The target was a Nitrosopumilus output domain-containing protein from a Thermoprotei archaeon.

Target sequence: MAKEKEDLREAVLKAIDYALQLFGESVYRVVYYYCEAKFNVKRDELTDPEKIVCLADCITEIFKGASSFLEEQIISSICRSLNVDRKTLPKGFKEALKKLTAYASGAKP

Starting minibinder: NDELKELIRLFIRRLRRFIRRNRFSRETRRYLRDLVDFLEDVLEMLEEGEEITPQDFVAKLEEFQRREAENN

Modelled complex:
């Protein structure tokens, strides 16, 4: 039970890393620098549903109209890692992230 | 600063590849090219010896974003 929850949270963090690294290590580091500097949120805190929305804001602010490409990769990566059907998720990026992190943390949606 | 210089160099290369390999709208492509130009300016500051912290970099990026919104 507790170990399974730890595995899911780590799976979310790894899935985000993987999705961002598809665009290059520089994208991965710039996004996390931005999130830490602007919102005081570290990578390790992104499994908190209240803080993961800061990641969404960082991506949108940095990439503007191109953010949808990163958003799709992130959600797909997390869904695959958690074995969640994308169709069960809200269509909005923030709403989908909140539901996935809540599921991984064992909190009610 | 040597780590930040390398990060910015790699980010510029990635962004140029991203623009080339994807079919963005004209507005989005212009924004991404302006972002590349901004990053090149920051890189020049670093090469000239200016001290830029990660927080300073993010603040400069935010100001760039505000200017882009005003000039559209």
């Amino acid at each position: 039970m507790a170990k399974e929850k730890e595995d899911l949270r780590e799976a979310v963090l790894k899935a985000i890393d993987y999705a961002l690294q598809l665009f290059g290590e520089s994208v991965y580091r710039v996004v996390y620098y931005y999130c830490e500097a602007k919102f005081n949120v570290k990578r390790d805190e992104l499994t908190d549903p209240e803080k993961i929305v800061c990641l969404a804001d960082c991506i949108t602010e940095i990439f503007k109209g191109a953010s949808s490409f990163l958003e799709e990769q992130i959600i797909s990566s997390i869904c695959r890692s958690l074995n969640v059907d994308r169709k069960t998720l809200p269509k909005g990026f923030k709403e989908a992230l909140k539901k996935l992190t809540a599921y991984a943390s064992g909190a009610k949606p | 600063n040597d780590e930040l210089k390398e990060l910015i160099r790699l980010f510029i290369r990635r962004l140029r590849r991203f623009i080339r390999r994807n079919r963005f709208s004209r507005e989005t492509r212009r924004y991404l090219r302006d972002l590349v130009d901004f990053l090149e300016d920051v890189l020049e500051m670093l090469e000239e010896g200016e001290e830029i912290t990660p927080q300073d970099f993010v603040a400069k990026l935010e100001e760039f974003q505000r200017r882009e919104a005003e000039n559209n």

Every structure and binding effect described here was computed, and none was measured.

The first design put alanine in place of the binder's Leu7, which lay in helix 1 against the target's Ser26, Arg29, Val30 and Tyr33. This mutation was expected to weaken the complex. No reliable binding arrangement emerged, probably because alanine is too short to cover that patch, and leucine stayed.

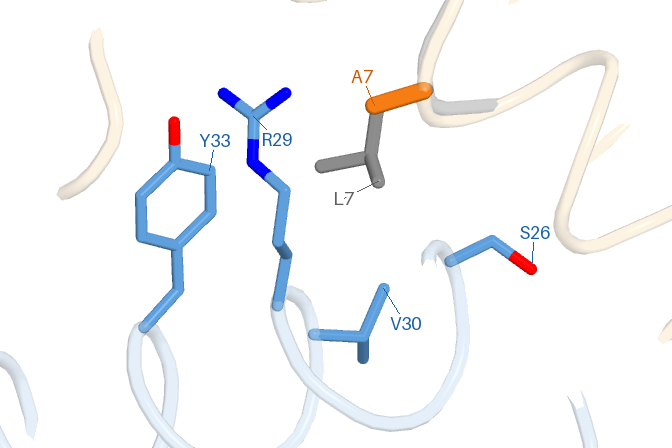
Alanine (orange) in place of the binder's Leu7 (gray), laid onto the earlier pose, with target Ser26, Arg29, Val30 and Tyr33 (blue). These views use one predicted model apiece and draw its polar contacts as dashes; the description keeps to bonds found in a majority of the models.

Next came threonine in place of Tyr31 in binder helix 2. The tyrosine touched the target's Ile62, Phe63 and Lys64, and hydrogen-bonded to the backbone of that isoleucine. With threonine, predicted binding came out weaker than for the starting design. Its contacts were uncertain, but so short a side chain presumably could not carry its hydroxyl to the same spot.

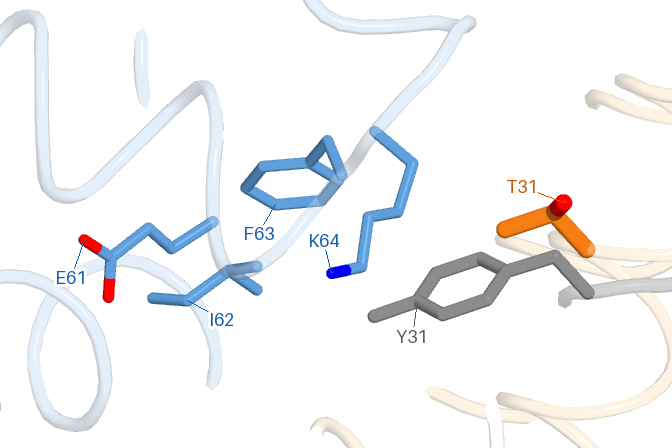
Threonine in place of binder Tyr31, with target Glu61, Ile62, Phe63 and Lys64.

The third design combined tyrosine in place of the binder's Phe11 with aspartate in place of its Thr28. Phe11, in helix 1, met target Ser26, Val27, Val30 and Phe63, with a backbone hydrogen bond to the serine. Thr28, in helix 2, rested on target Gly65 and Ala66. Predicted affinity was compromised, and the binder could not be placed with confidence. Either new polar group may have been costly to bury.

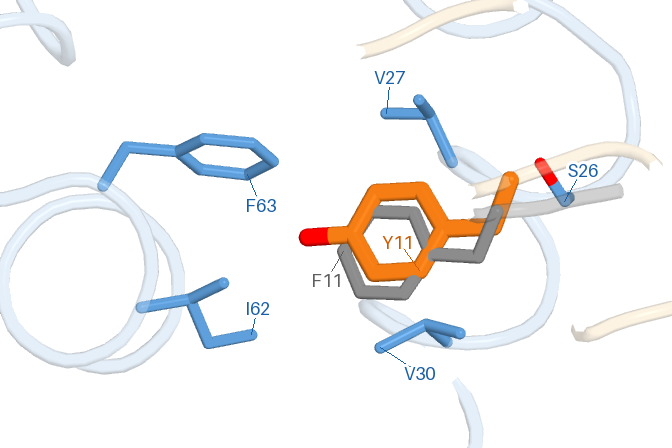
Tyrosine in place of binder Phe11, with target Ser26, Val27, Val30 and Phe63.

Threonine in place of Phe11 and aspartate in place of Tyr31 then changed two binder rings that both touched the target's Phe63. The pair was expected to loosen the complex. The model offered no dependable contacts, though small polar groups seemed poor substitutes for aromatic surface.

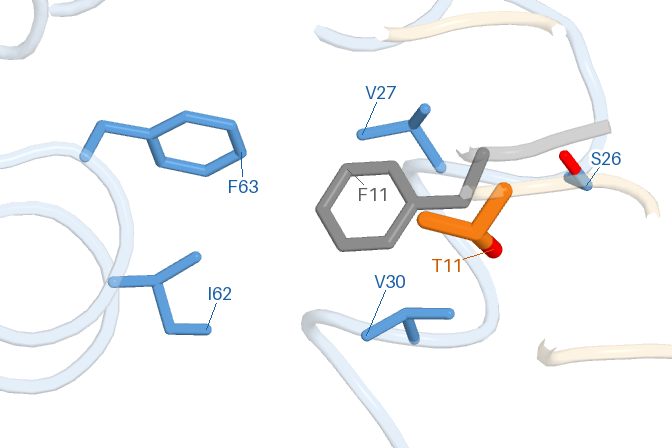
Threonine in place of binder Phe11, with target Ser26, Val27, Val30 and Phe63.

Lysine in place of the binder's Tyr31 revisited the contact with target Ile62, Phe63 and Lys64. Computed binding came out weaker than for the starting design, with the pose unresolved. Lysine has length but no flat face, which suggested that reach alone was not enough here.

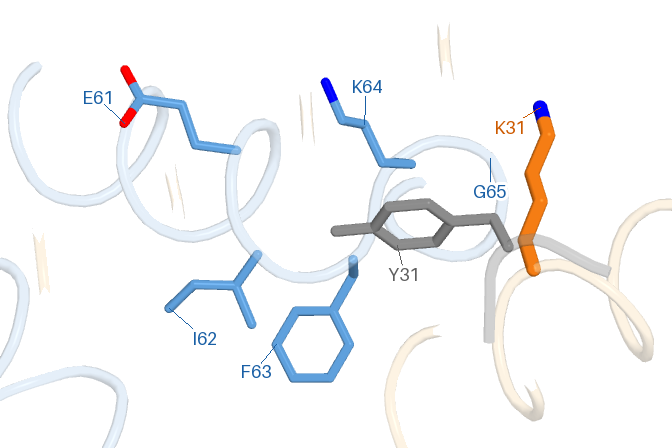
Lysine in place of binder Tyr31, with target Ile62, Phe63 and Lys64.

Another design put isoleucine in place of the binder's Leu7, beside target Val30 and Tyr33, and arginine in place of its Glu62, which leaned from helix 3 onto target Tyr34. Modelled affinity fell, and no trustworthy pose remained. Either isoleucine's branching near the backbone or the reversed charge could have been responsible.

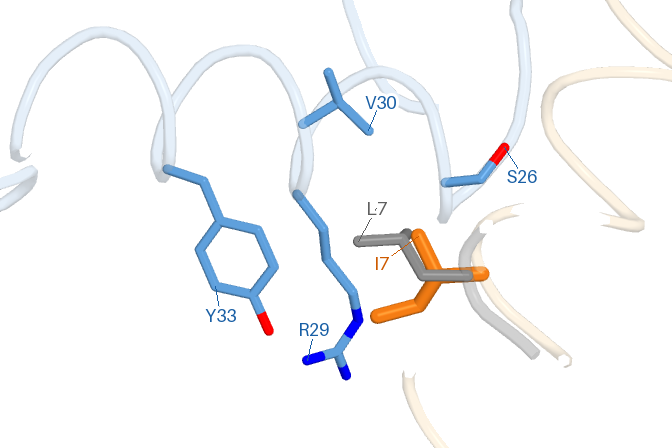
Isoleucine in place of binder Leu7, with target Ser26, Arg29, Val30 and Tyr33.

Histidine in place of the binder's Leu7 presented a polar ring to the target's Ser26, Arg29, Val30 and Tyr33. It was expected to weaken the complex. Its contacts could not be established, but histidine probably matched the nonpolar parts of this patch less well than leucine.

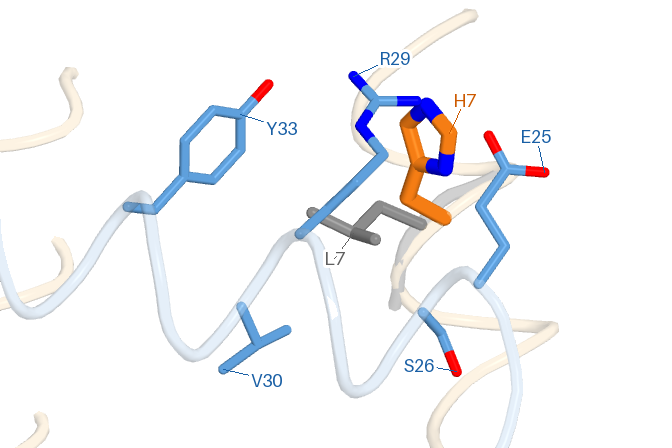
Histidine in place of binder Leu7, laid onto the earlier pose, with target Ser26, Arg29, Val30 and Tyr33.

Then came glutamate in place of the binder's Phe18 and glutamine in place of its Leu35. Phe18 reached from helix 1 to target Phe23, Ala66, Phe69 and Leu70, while Leu35, in helix 2, only grazed target Ile62. With both mutations, predicted binding came out weaker, and the binder found no settled position. A charge among hydrophobic residues was a plausible cause, although neither mutation was tested alone.

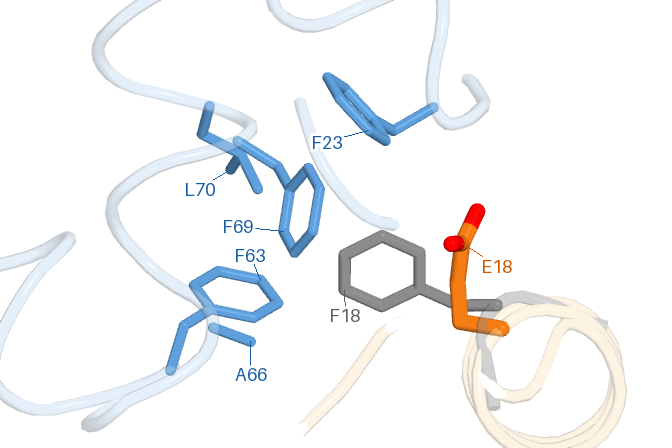
Glutamate in place of binder Phe18, laid onto the earlier pose, with target Phe23, Ala66, Phe69 and Leu70.

Phenylalanine in place of the binder's Leu7 offered a larger hydrophobic group to target Ser26, Arg29, Val30 and Tyr33. Predicted affinity declined, and the pose was doubtful. Since smaller, polar and bulkier replacements had all fared worse, leucine's shape seemed to matter. The starting sequence remained the best design so far.

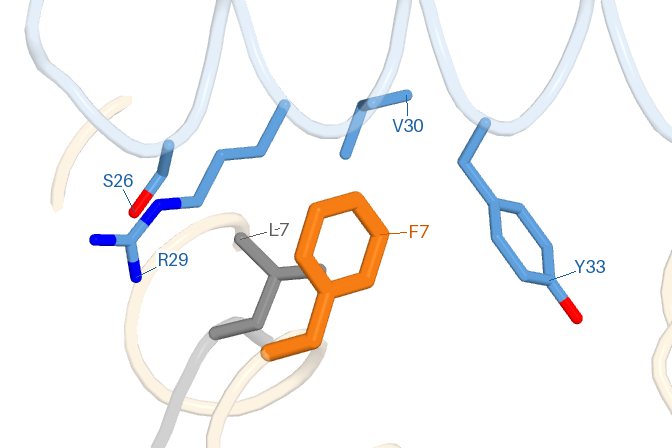
Phenylalanine in place of binder Leu7, with target Ser26, Arg29, Val30 and Tyr33.

The next design had isoleucine in place of Gln65 in binder helix 3. The glutamine hydrogen-bonded to target Tyr34 and to the backbone of target Glu61, against which it also rested. The mutation was expected to strengthen the complex, and it was carried forward. Isoleucine gave up both bonds but fitted against the target's Tyr34, Glu61 and Ile62. Elsewhere, binder Arg14 and Pro54 gained contacts with target Gly24 and Tyr33, respectively. Nonpolar packing was apparently worth more here than hydrogen bonds that water could also supply.

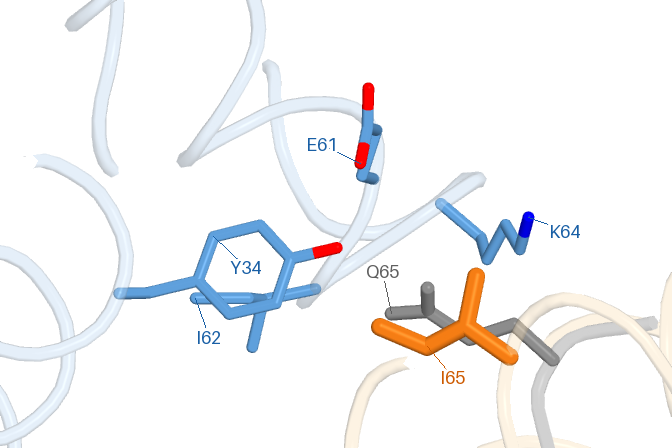
Isoleucine in place of binder Gln65, with target Tyr34, Glu61, Ile62 and Lys64.

On that background, binder helix 2 received alanine in place of Leu32 and threonine in place of Leu35. The first leucine only brushed target Phe63 and Ala66, and the second target Ile62. Predicted binding came out far weaker than for the best design so far, with no credible pose. Such light contacts did not explain the loss; perhaps the leucines supported the binder's own fold.

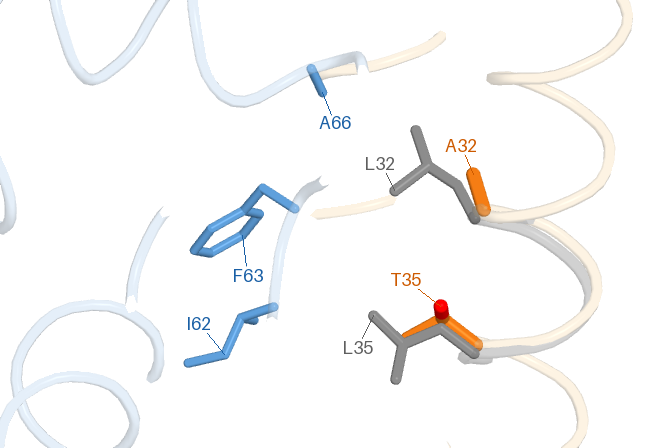
Alanine and threonine in place of binder Leu32 and Leu35, with target Ile62, Phe63 and Ala66.

Methionine in place of the binder's Phe11 changed the side chain lying among target Ser26, Val27, Val30 and Phe63. Computed affinity was severely compromised, and the new contacts were unclear. Methionine is hydrophobic too, so the site probably favored the breadth and rigidity of a phenyl ring.

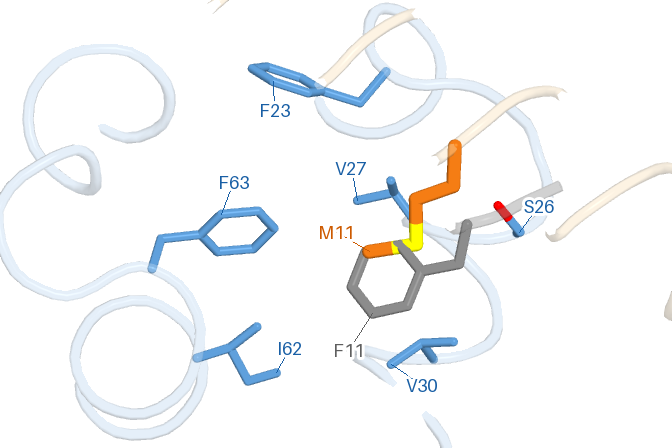
Methionine in place of binder Phe11, with target Ser26, Val27, Val30 and Phe63.

Glutamate went in place of Val58, which sat in binder helix 3 against the target's Tyr33, Tyr34 and Ala37. This was expected to weaken the complex greatly. No convincing arrangement was found, possibly because a longer, charged group could neither fit there nor stay hydrated.

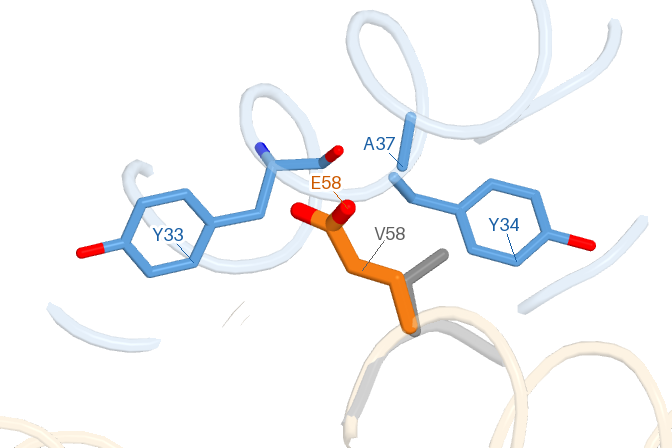
Glutamate in place of binder Val58, laid onto the earlier pose, with target Tyr33, Tyr34 and Ala37.

Methionine in place of the binder's Ile65 returned to the site formed by target Tyr34, Glu61 and Ile62. With it, modelled binding came out weaker than for the best design so far. Methionine reached the same residues, but binder Arg14 lost target Gly24 and binder Leu61 lost target Tyr34. The stiffer isoleucine may have seated the helices better.

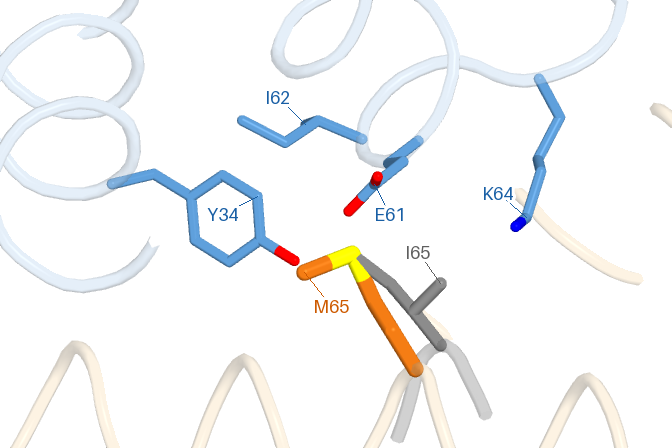
Methionine in place of binder Ile65, with target Tyr34, Glu61, Ile62 and Lys64.

Next was tryptophan in place of the binder's Phe18, which at this stage touched target Phe23, Ala66 and Phe69. Predicted affinity improved greatly, making this the best design so far. Tryptophan contacted the target's Phe23, Val27, Phe63, Phe69 and Leu70, though no longer its Ala66, and binder Arg14 lost target Gly24. The larger ring probably filled this hydrophobic hollow more completely.

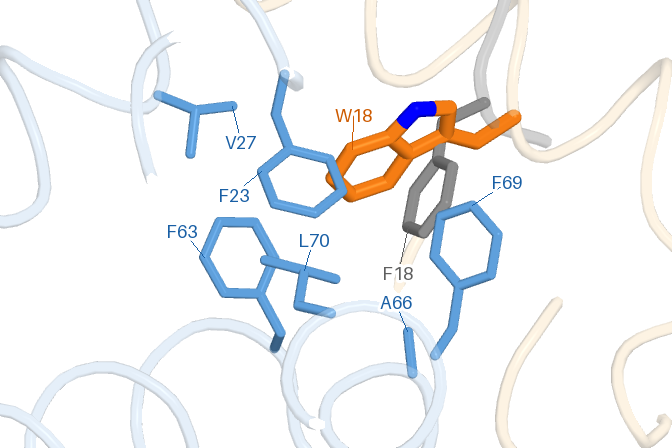
Tryptophan in place of binder Phe18, with target Phe23, Val27, Phe63, Phe69 and Leu70.

The following design added serine in place of the binder's Thr53, a loop residue with no lasting target contact, and leucine in place of its Ile65, then against target Tyr34 and Ile62. A much weaker complex was expected. Leucine kept those neighbors and added target Glu61, but a salt bridge between binder Glu62 and target Lys38 disappeared. Different branching might have shifted helix 3, although the serine could also have contributed.

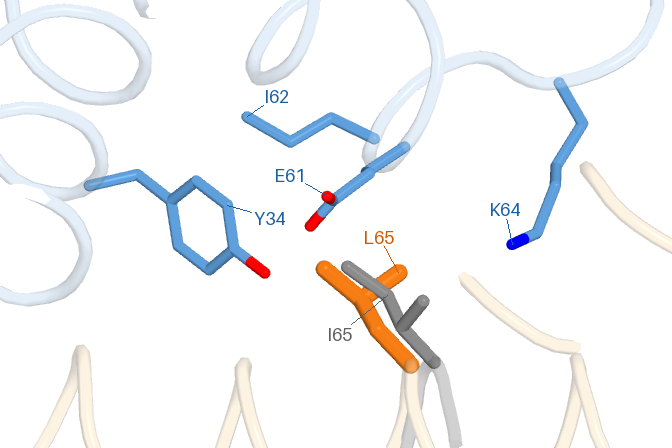
Leucine in place of binder Ile65, with target Tyr34, Glu61, Ile62 and Lys64.

Glutamate in place of Arg33 reversed a charge in binder helix 2, at a position that did not consistently touch the target. Predicted binding came out far weaker than for the best design so far. Glutamate made no stable contact either, while binder Trp18 traded target Val27 for Ala66. The contacts did not account for so large an effect.

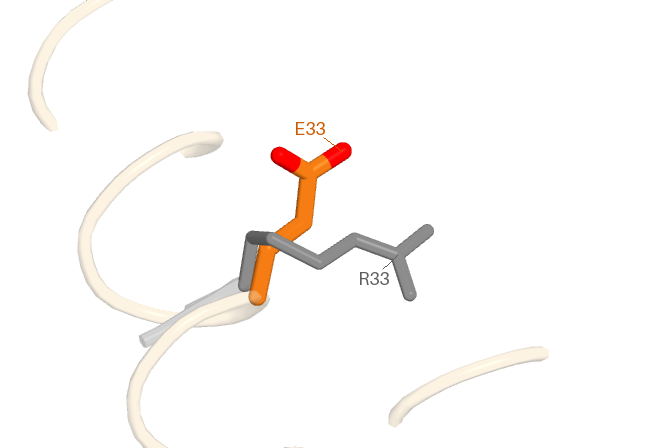
Glutamate in place of binder Arg33, with no target residue near enough to draw.

Threonine then went in place of the binder's Arg14, together with isoleucine in place of its Glu62. The arginine, in helix 1, hydrogen-bonded to the backbone of target Phe23, and the glutamate touched target Tyr34 and formed the salt bridge with target Lys38. Computed affinity improved, and both mutations were kept. Threonine only skimmed target Phe23, Ser26 and Val27, whereas isoleucine settled against target Tyr34, Ala37 and Lys38. Binder Leu10 gained target Glu25 and Ser26, and binder Phe57 lost target Val30. New packing may have outweighed the lost polar bonds, but neither mutation could be credited alone.

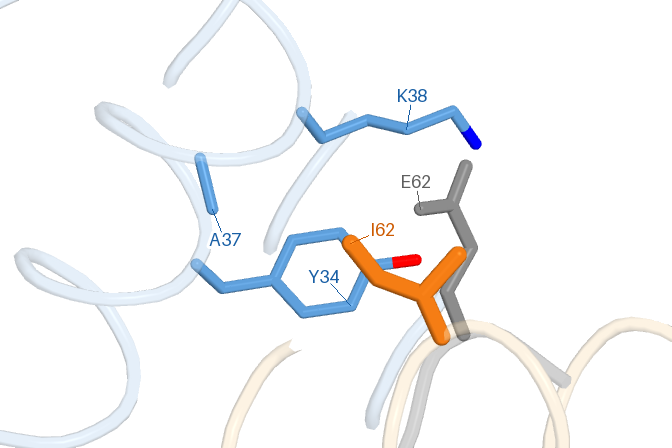
Isoleucine in place of binder Glu62, with target Tyr34, Ala37 and Lys38.

Tyrosine in place of the binder's Phe11, this time by itself, added a hydroxyl to the ring touching target Ser26, Val27, Val30 and Phe63. It was expected to weaken the complex. Tyrosine made a backbone hydrogen bond to target Ser26 but lost target Val27, suggesting that the hydroxyl nudged the ring out of its nonpolar seat.

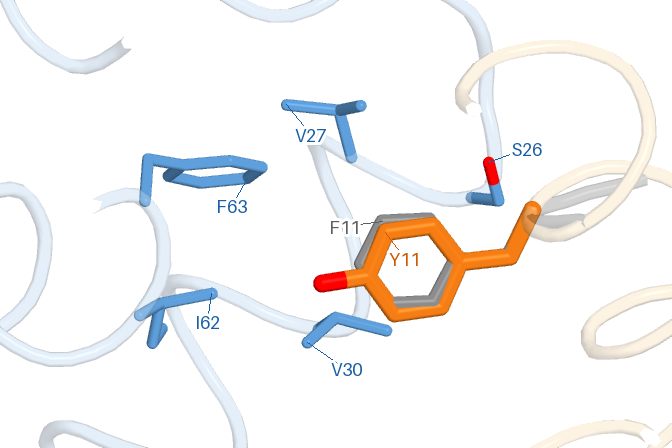
Tyrosine in place of binder Phe11, with target Ser26, Val27, Val30 and Phe63.

The best design overall carried Thr14, Trp18, Ile62 and Ile65, and was predicted to bind far better than the starting design, with a confidently modelled interface.

Its sequence: NDELKELIRLFIRTLRRWIRRNRFSRETRRYLRDLVDFLEDVLEMLEEGEEITPQDFVAKLIEFIRREAENN

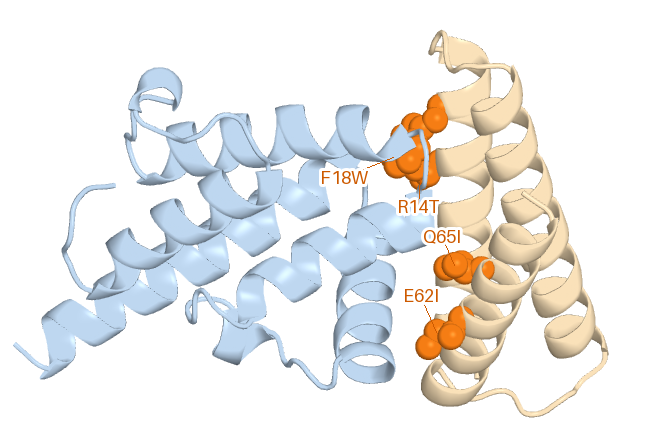
The whole final complex, with the target pale blue, the binder pale orange and the mutated side chains as orange spheres.

What the predictions favored was closely fitted hydrophobic contact from all three binder helices. On helix 1, that meant leucine at 7 against target Tyr33, phenylalanine at 11 against target Val27, Val30 and Phe63, and tryptophan at 18 among target Phe23, Phe63, Phe69 and Leu70. On helix 2, it meant tyrosine at 31, offering both a ring and a hydrogen bond to the backbone of target Ile62. On helix 3, it meant branched nonpolar side chains around target Tyr34: valine at 58, isoleucine at 65 and, when paired with threonine at 14, isoleucine at 62.

The predictions went against small or charged replacements at the binder's main packing positions, and even against close relatives, such as tyrosine at 11 or methionine at 65. They also favored keeping the binder's Arg33 and its Leu32 and Leu35 pair, although these residues had little direct contact with the target.